Side-chain swaps in a minibinder against Immunity protein 50

The target is Immunity protein 50 from Chitinophaga niabensis, possibly a single domain of it, and the binder has 93 residues.

Target sequence: MLSRGYYRLKPDTPGQLGNKTVPGTHVQFIFDDWFGDDLIACSSFFLITEKLLNKLEGSALKGYNIRNAEIEFSPLFYDLNGNKNVPQFKWLYINGSTEDDFFMDEEGCLVVSSLAYEEMKSKGNIDNCEVAVLINA

Starting binder: MKEKTVKIDGKKIKARLYKKKDGRIRLTASYFDEEGIEHPVIKVAKNEEGEWFVEIPNDPDGSIKTFKTADEVKDYLKKKLGKNYEKIYKLLL

Predicted complex (target, then binder):
Amino acid sequence: MLSRGYYRLKPDTPGQLGNKTVPGTHVQFIFDDWFGDDLIACSSFFLITEKLLNKLEGSALKGYNIRNAEIEFSPLFYDLNGNKNVPQFKWLYINGSTEDDFFMDEEGCLVVSSLAYEEMKSKGNIDNCEVAVLINA
Amino acid sequence: MKEKTVKIDGKKIKARLYKKKDGRIRLTASYFDEEGIEHPVIKVAKNEEGEWFVEIPNDPDGSIKTFKTADEVKDYLKKKLGKNYEKIYKLLL
Repeated sequence: MLSRGYYRLKPDTPGQLGNKTVPGTHVQFIFDDWFGDDLIACSSFFLITEKLLNKLEGSALKGYNIRNAEIEFSPLFYDLNGNKNVPQFKWLYINGSTEDDFFMDEEGCLVVSSLAYEEMKSKGNIDNCEVAVLINA
Repeated sequence: MKEKTVKIDGKKIKARLYKKKDGRIRLTASYFDEEGIEHPVIKVAKNEEGEWFVEIPNDPDGSIKTFKTADEVKDYLKKKLGKNYEKIYKLLL
């Protein structure tokens, strides 16, 4: 059987985790800036805009659950962006196996199927996400 | 994005530089503790109008400083953090 193609993604990291973050339980993300990407990451936590998420939910992609994220903004965000806002972000909780559309590799990097990648690329903004093609992921 | 890791005072400091076509820049340098929590030590941003913003989170002053040029940013970081961080703030070339 031919295996599906997979891509390793390194989304933009426009801030840092806050000290209320508890792995597996709660993410507090503090924005310093935002370049416009609909998929962002910090360490092994991934956040997705609600806009992109809604466009993906009809595609039967597997390997994630959606959770709420606590979103905060640093003083740097205000200085850089004035009154601009970010869209609503959700925690893209990755829990797939290597047979799913979303999983994490041993280093905590996001791996997505070719289908998931093409859906996110066509339906959202991932311009600042680094992408590497994987063989036999 | 460009990434560089340097060892400073026994800690691995990971620097990540992001540049956009419209001229925006973000440089963050951090160490990660034993639990994987990020602790930023340098935050630099350039807006699309060319203004630079610099924060050193552990500096007792703590205030965000603004500059007009990358050279001013590098000079400020050298003054505050010294030569040990030179490999990091020289990424702003």

The target's site spans strand residues K10, Q16, L17, C42 and E130, loop residues D12 to P14, D32 to F35, S43 and N128, and helical residues P75, L76, D79 and L80. All structures and binding effects here are computed, and none is measured. Each step makes swaps in the incumbent, the best binder so far, and is compared with it.

The first step combines R16K and R26W. Binder R16 grazes target T13, while R26 forms a salt bridge with target D12, hydrogen-bonds to the T13 backbone and rests on P14 and F35. The modelled interaction gets much weaker, and the binder cannot be placed reliably. Losing the charge that pairs with D12 is a plausible cause, though the swaps are not separated here.

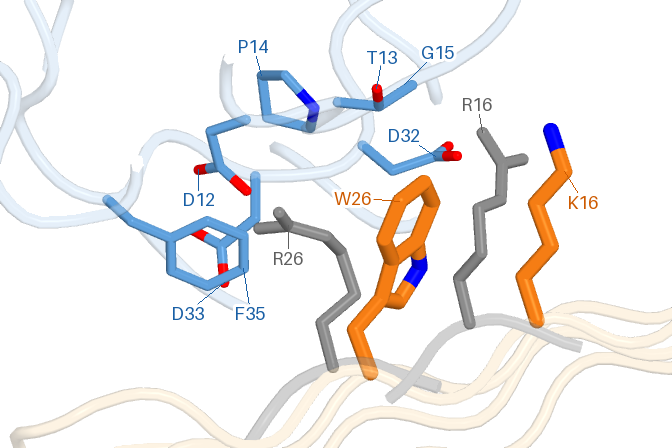
R26W and R16K near target D12, T13, P14 and F35, with old side chains gray, new ones orange and target residues blue. Throughout, dashed lines are the polar contacts of just the one model drawn; some don't hold up in repeat predictions, and the text doesn't count them.

Next come F32Y and K43L. Binder F32 has no lasting contact; K43 hydrogen-bonds to target Q16, pairs with D32 and lies against L76. The variant underperforms badly in silico. Y32 skims target S43, and L43 only brushes D32 and L76. Binder R26 gains a salt bridge to target D33, but that apparently cannot replace the lysine's polar bonds.

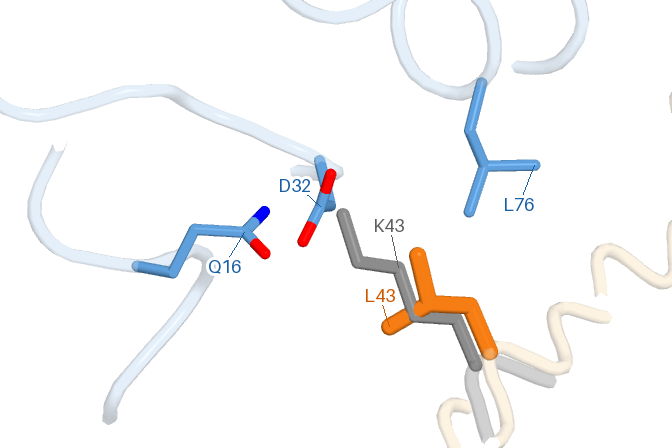
K43L beside target Q16, D32 and L76.

E35K and H39Q change binder residues that make no steady contact with the target. The pair is computed to be favorable and becomes the incumbent. Neither new residue engages the target, but elsewhere binder E3 gains a salt bridge to target K10, and Y18 hydrogen-bonds to D12 and meets N128. Added positive charge may suit this acidic site, though neither swap can be credited alone.

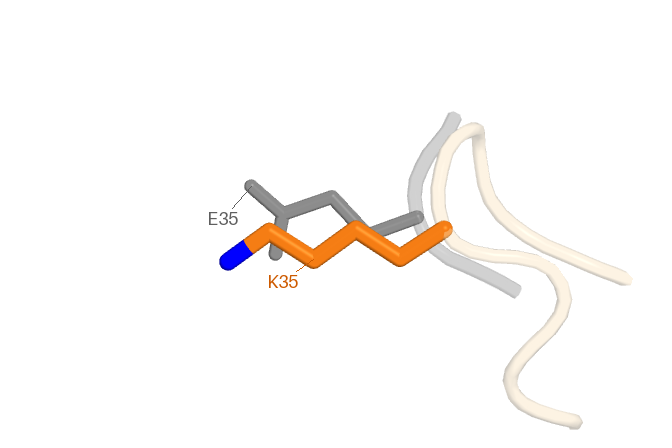
E35K, with no target residue close enough to draw.

The following step tries M1Q and A45T, where binder M1 contacts target E130 and A45 sits against L80. The modelled interaction weakens sharply. Q1 hardly reaches E130, while T45 stays on L80. Binder R16 gains a hydrogen bond to target T13, but those from Y18 to D12 and K20 to N128 disappear. Either swap could be shifting the binder's seating.

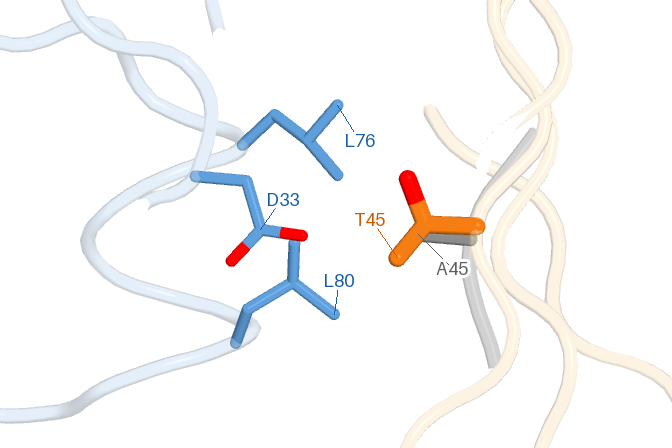
A45T near target D33, L76 and L80.

E55Q removes the charge from a binder residue that just brushes target L76. It outperforms the incumbent in silico and is carried forward. Q55 makes the same faint contact, while binder R26 settles against target D33 and Y18 leaves N128. The benefit may come from having less negative charge facing an acidic surface.

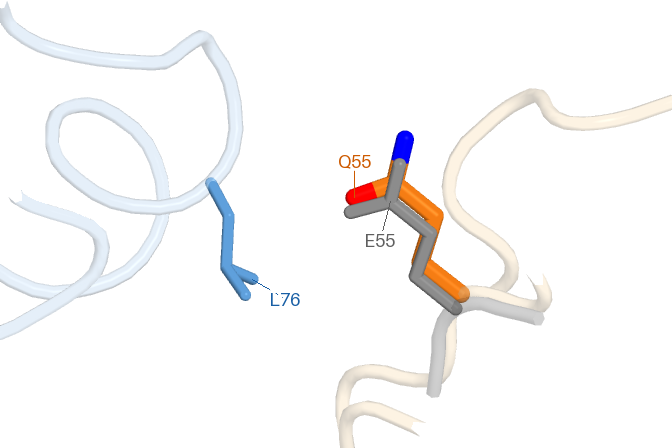
E55Q beside target L76.

M1K is then paired with F53Y. Binder M1 lies on target E130, and F53 covers L76, D79 and L80. The combination is computed to be unfavorable. K1 adds a salt bridge to E130 and Y53 keeps the ring's contacts, but binder E3 now sits near the like-charged E130 and R26 loses its packing on D33. Either change might outweigh the new bridge.

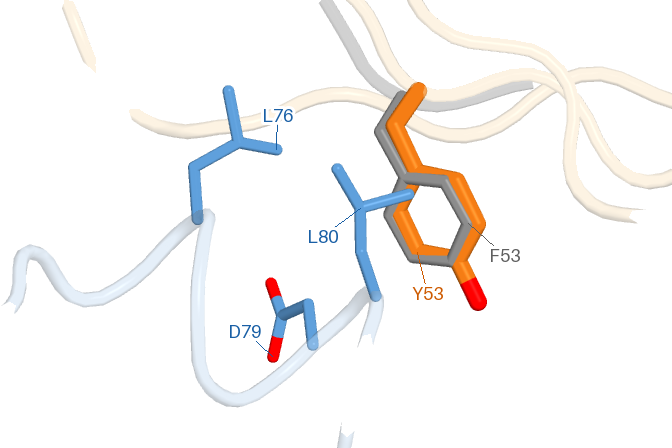
F53Y against target L76, D79 and L80.

Y18N shortens a binder side chain that hydrogen-bonds to target D12 and packs against D12 and F35. The modelled interaction gets weaker. N18 keeps the hydrogen bond but loses the packing, and binder K20 lets go of target N128. The bond alone seems insufficient without the ring.

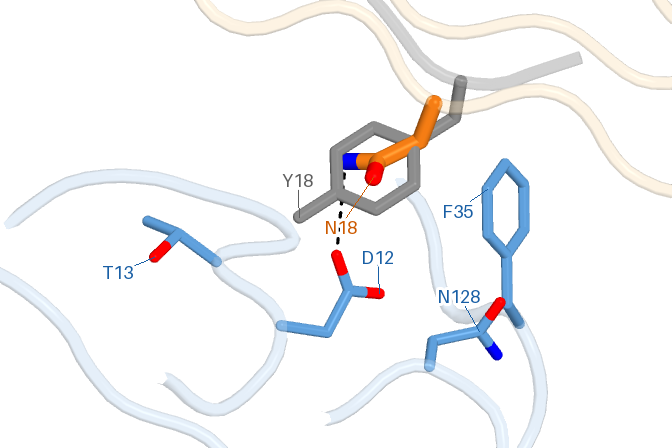
Y18N among target D12, T13, F35 and N128.

K20E reverses the charge of a binder residue that rests on target F35 and hydrogen-bonds to N128. It underperforms in silico. E20 stays on F35 but drops the N128 bond, and binder Y18 loses its bond to D12. Although binder R24 gains hydrogen bonds to the target backbone at W34 and F35, an acid probably fits poorly near so many aspartates.

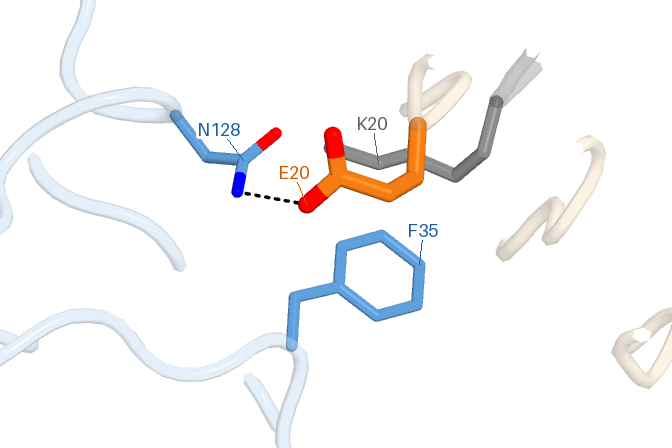
K20E beside target F35 and N128.

F32Y returns alongside K43E. Binder F32 now skims target S43, and K43 still engages Q16, D32 and L76. The result is computed to be strongly unfavorable, with no dependable placement of the binder. Glutamate would repel target D32 where lysine attracts it, although a contribution from F32Y cannot be excluded.

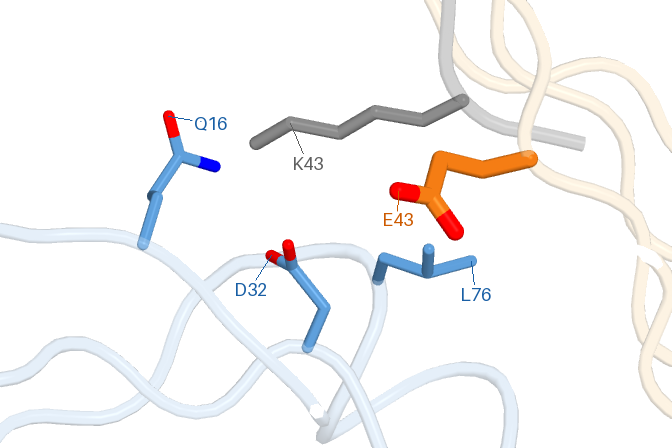
K43E near target Q16, D32 and L76.

E3I replaces the binder glutamate that pairs with target K10. The modelled interaction is essentially unchanged, and the incumbent stays. I3 only grazes K10 and E130. The bridge seems to be worth little, perhaps because its attraction is offset by the nearby target E130.

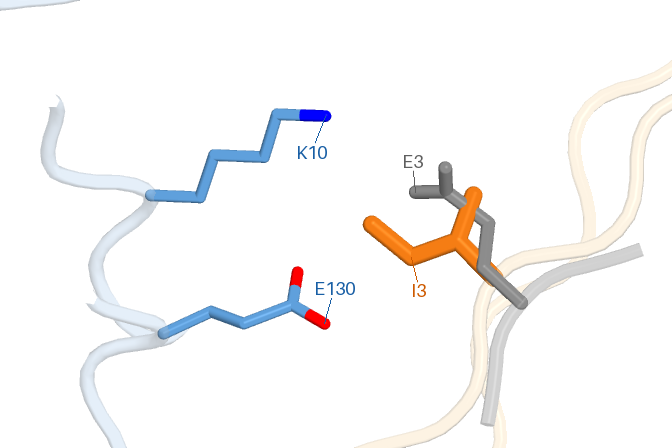
E3I near target K10 and E130.

Another step joins G36A and K43R. Binder G36 lightly touches target S43, while K43 contacts Q16, D32 and L76. In silico, this variant falls far behind. A36 has no lasting contact; R43 keeps the Q16 hydrogen bond and D32 salt bridge but leaves L76. Arginine's shape may fit less well, or alanine may strain a backbone that needs glycine.

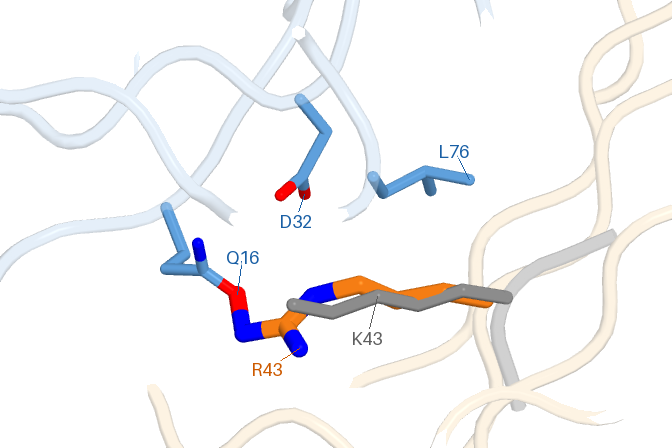
K43R beside target Q16, D32 and L76.

Y18F is tried with K20E. Binder Y18 bonds to target D12, K20 bonds to N128, and both lie on F35. The modelled interaction weakens. F18 packs on D12, T13 and F35 but has no hydroxyl to donate, while E20 retains a bond to N128. The bridge from binder E3 to target K10 is also lost. Since K20E is unfavorable alone, the hydroxyl's value remains unclear.

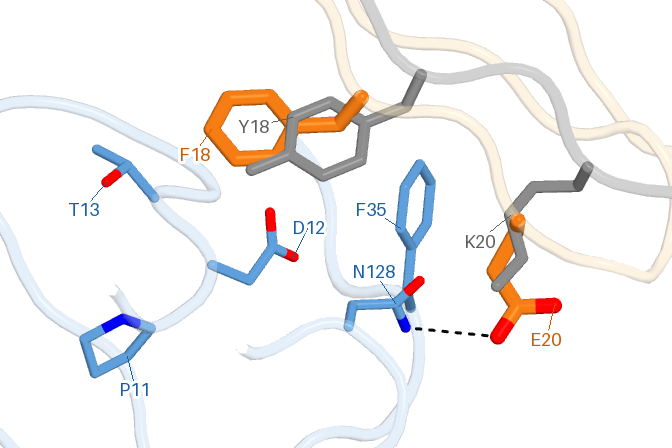
Y18F and K20E near target D12, T13, F35 and N128.

Y18E puts an acid in place of the binder ring that contacts target D12 and F35. It underperforms by a wide margin in silico. E18 sits close to D12 without the old packing, and binder R26 loses its bridge to D33 as K20 releases N128. Repulsion probably compounds the loss of the ring.

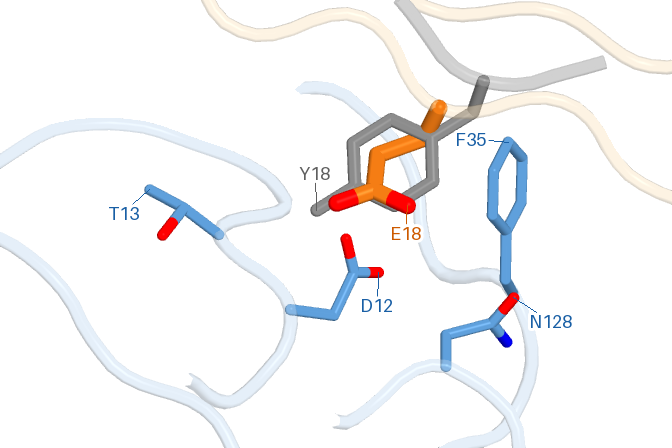
Y18E near target D12, T13, F35 and N128.

F53H changes the binder ring lying across target L76, D79 and L80. The swap is computed to be highly unfavorable. H53 hydrogen-bonds to D79 and keeps L80 but loses L76. A smaller, more polar ring likely covers these leucines poorly, and the new bond does not compensate.

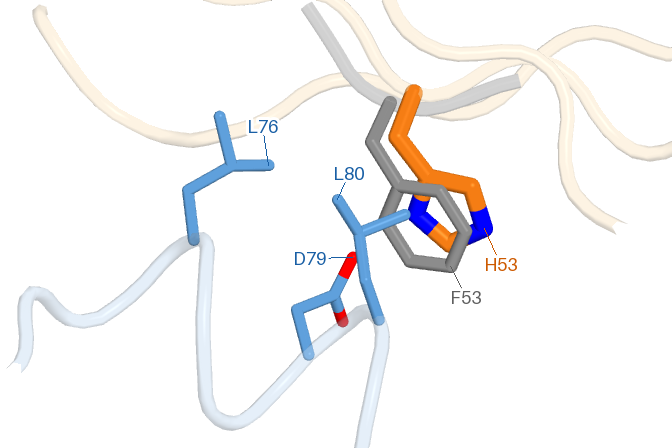
F53H against target L76, D79 and L80.

M1Y and R26H follow. Binder M1 touches target E130; R26 bridges D12 and D33 and packs on P14, D33 and F35. The modelled interaction becomes far weaker. Y1 contacts K10 and E130, while H26 hydrogen-bonds to D33 and stays on F35, but the arginine's salt bridges vanish and binder Y18 leaves D12. Histidine's short reach and weak charge are likely culprits, though M1Y may contribute.

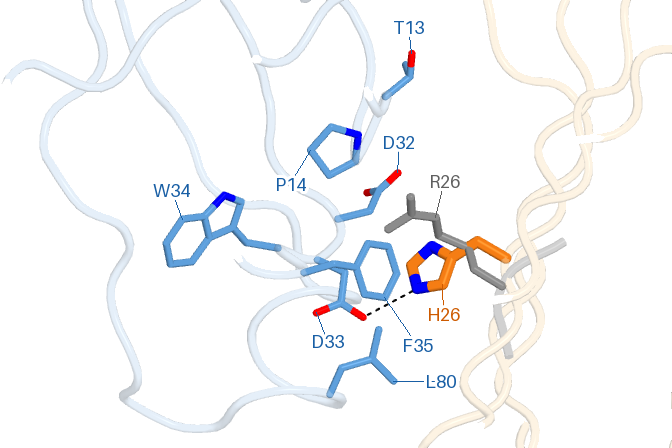
R26H near target P14, D32, D33 and F35.

K20R is combined with P40I. Binder K20 contacts target F35 and N128, and P40 rests on Q16. The pair underperforms heavily in silico. R20 keeps F35 but loses the N128 bond, I40 scarcely reaches Q16, and binder I37 comes off target L17. Replacing proline may reshape this strand, but the swaps cannot be judged separately.

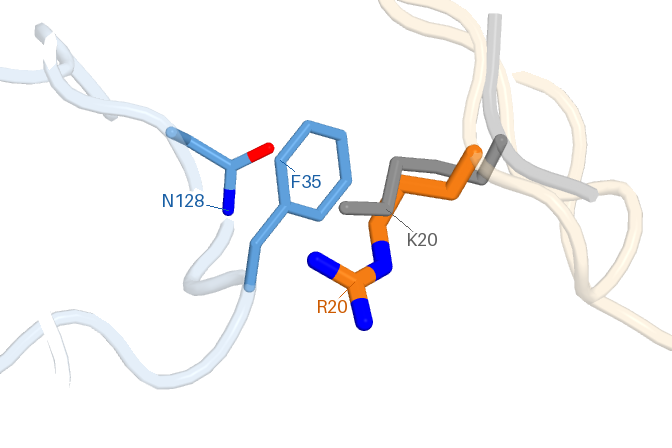
K20R beside target F35 and N128.

Y18Q offers a flexible amide in place of the binder tyrosine on target D12 and F35. It is computed to be very unfavorable. Q18 keeps F35 and hydrogen-bonds to N128 but abandons D12, while binder K20 loses its own N128 bond. Glutamine seems unable to span D12 and F35 as tyrosine does.

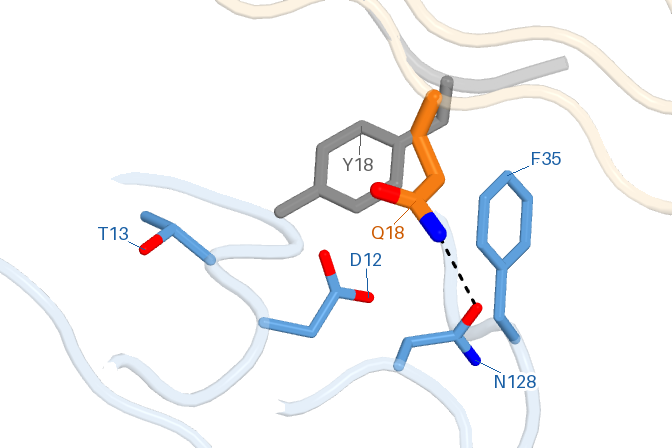
Y18Q among target D12, T13, F35 and N128.

R16K is tested alone, at a binder position that grazes target T13. The modelled interaction holds about level, so the incumbent remains. K16 touches T13 just as lightly. This tolerance points to R26W as the damaging swap in the first step, although the background has since changed.

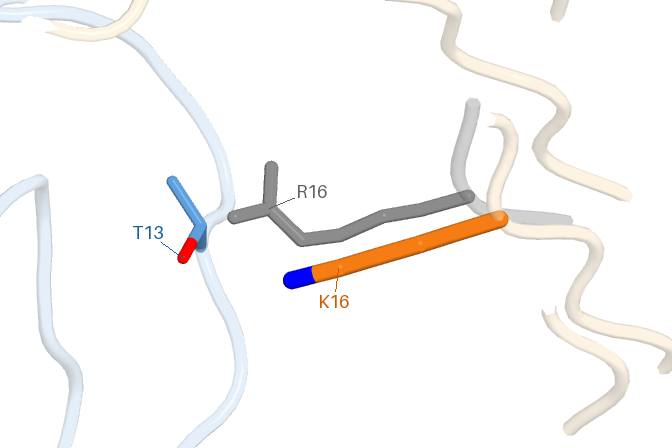
R16K beside target T13.

The best design carries E35K, H39Q and E55Q. It far outperforms the start in silico, and its interface is predicted with confidence.

Final binder: MKEKTVKIDGKKIKARLYKKKDGRIRLTASYFDEKGIEQPVIKVAKNEEGEWFVQIPNDPDGSIKTFKTADEVKDYLKKKLGKNYEKIYKLLL

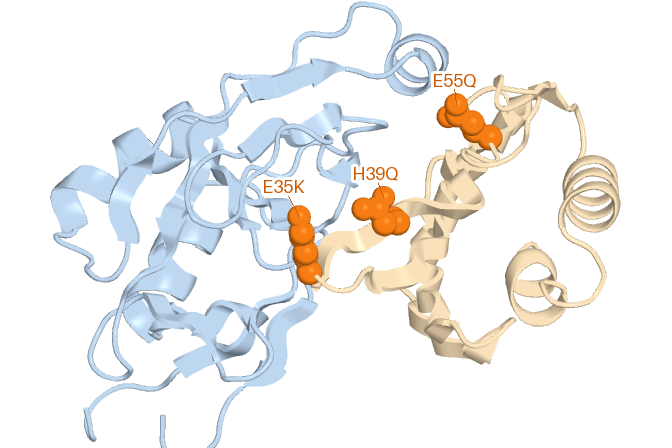
The final complex, with the target pale blue, the binder pale orange and side chains that differ from the start as orange spheres.

The predictions favor a binder that meets this target's aspartates with long, positive side chains: R26 for target D12 and D33, and K43 for D32 and Q16. Both positions are only varied in paired swaps, so that evidence is less direct. Single swaps support tyrosine at binder position 18, spanning target D12 and F35, lysine over glutamate at 20, and phenylalanine over histidine at 53, on L76 and L80. Binder P40, A45 and I64 supply further packing, while positions 3 and 16 tolerate the swaps tried.

The predictions argue against acids near the target's aspartates and against trading aromatic packing for a hydrogen bond. The computed gains come from outside the main contacts, in steps that each remove an acid, so this target appears to favor an intact contact core with less negative charge around it.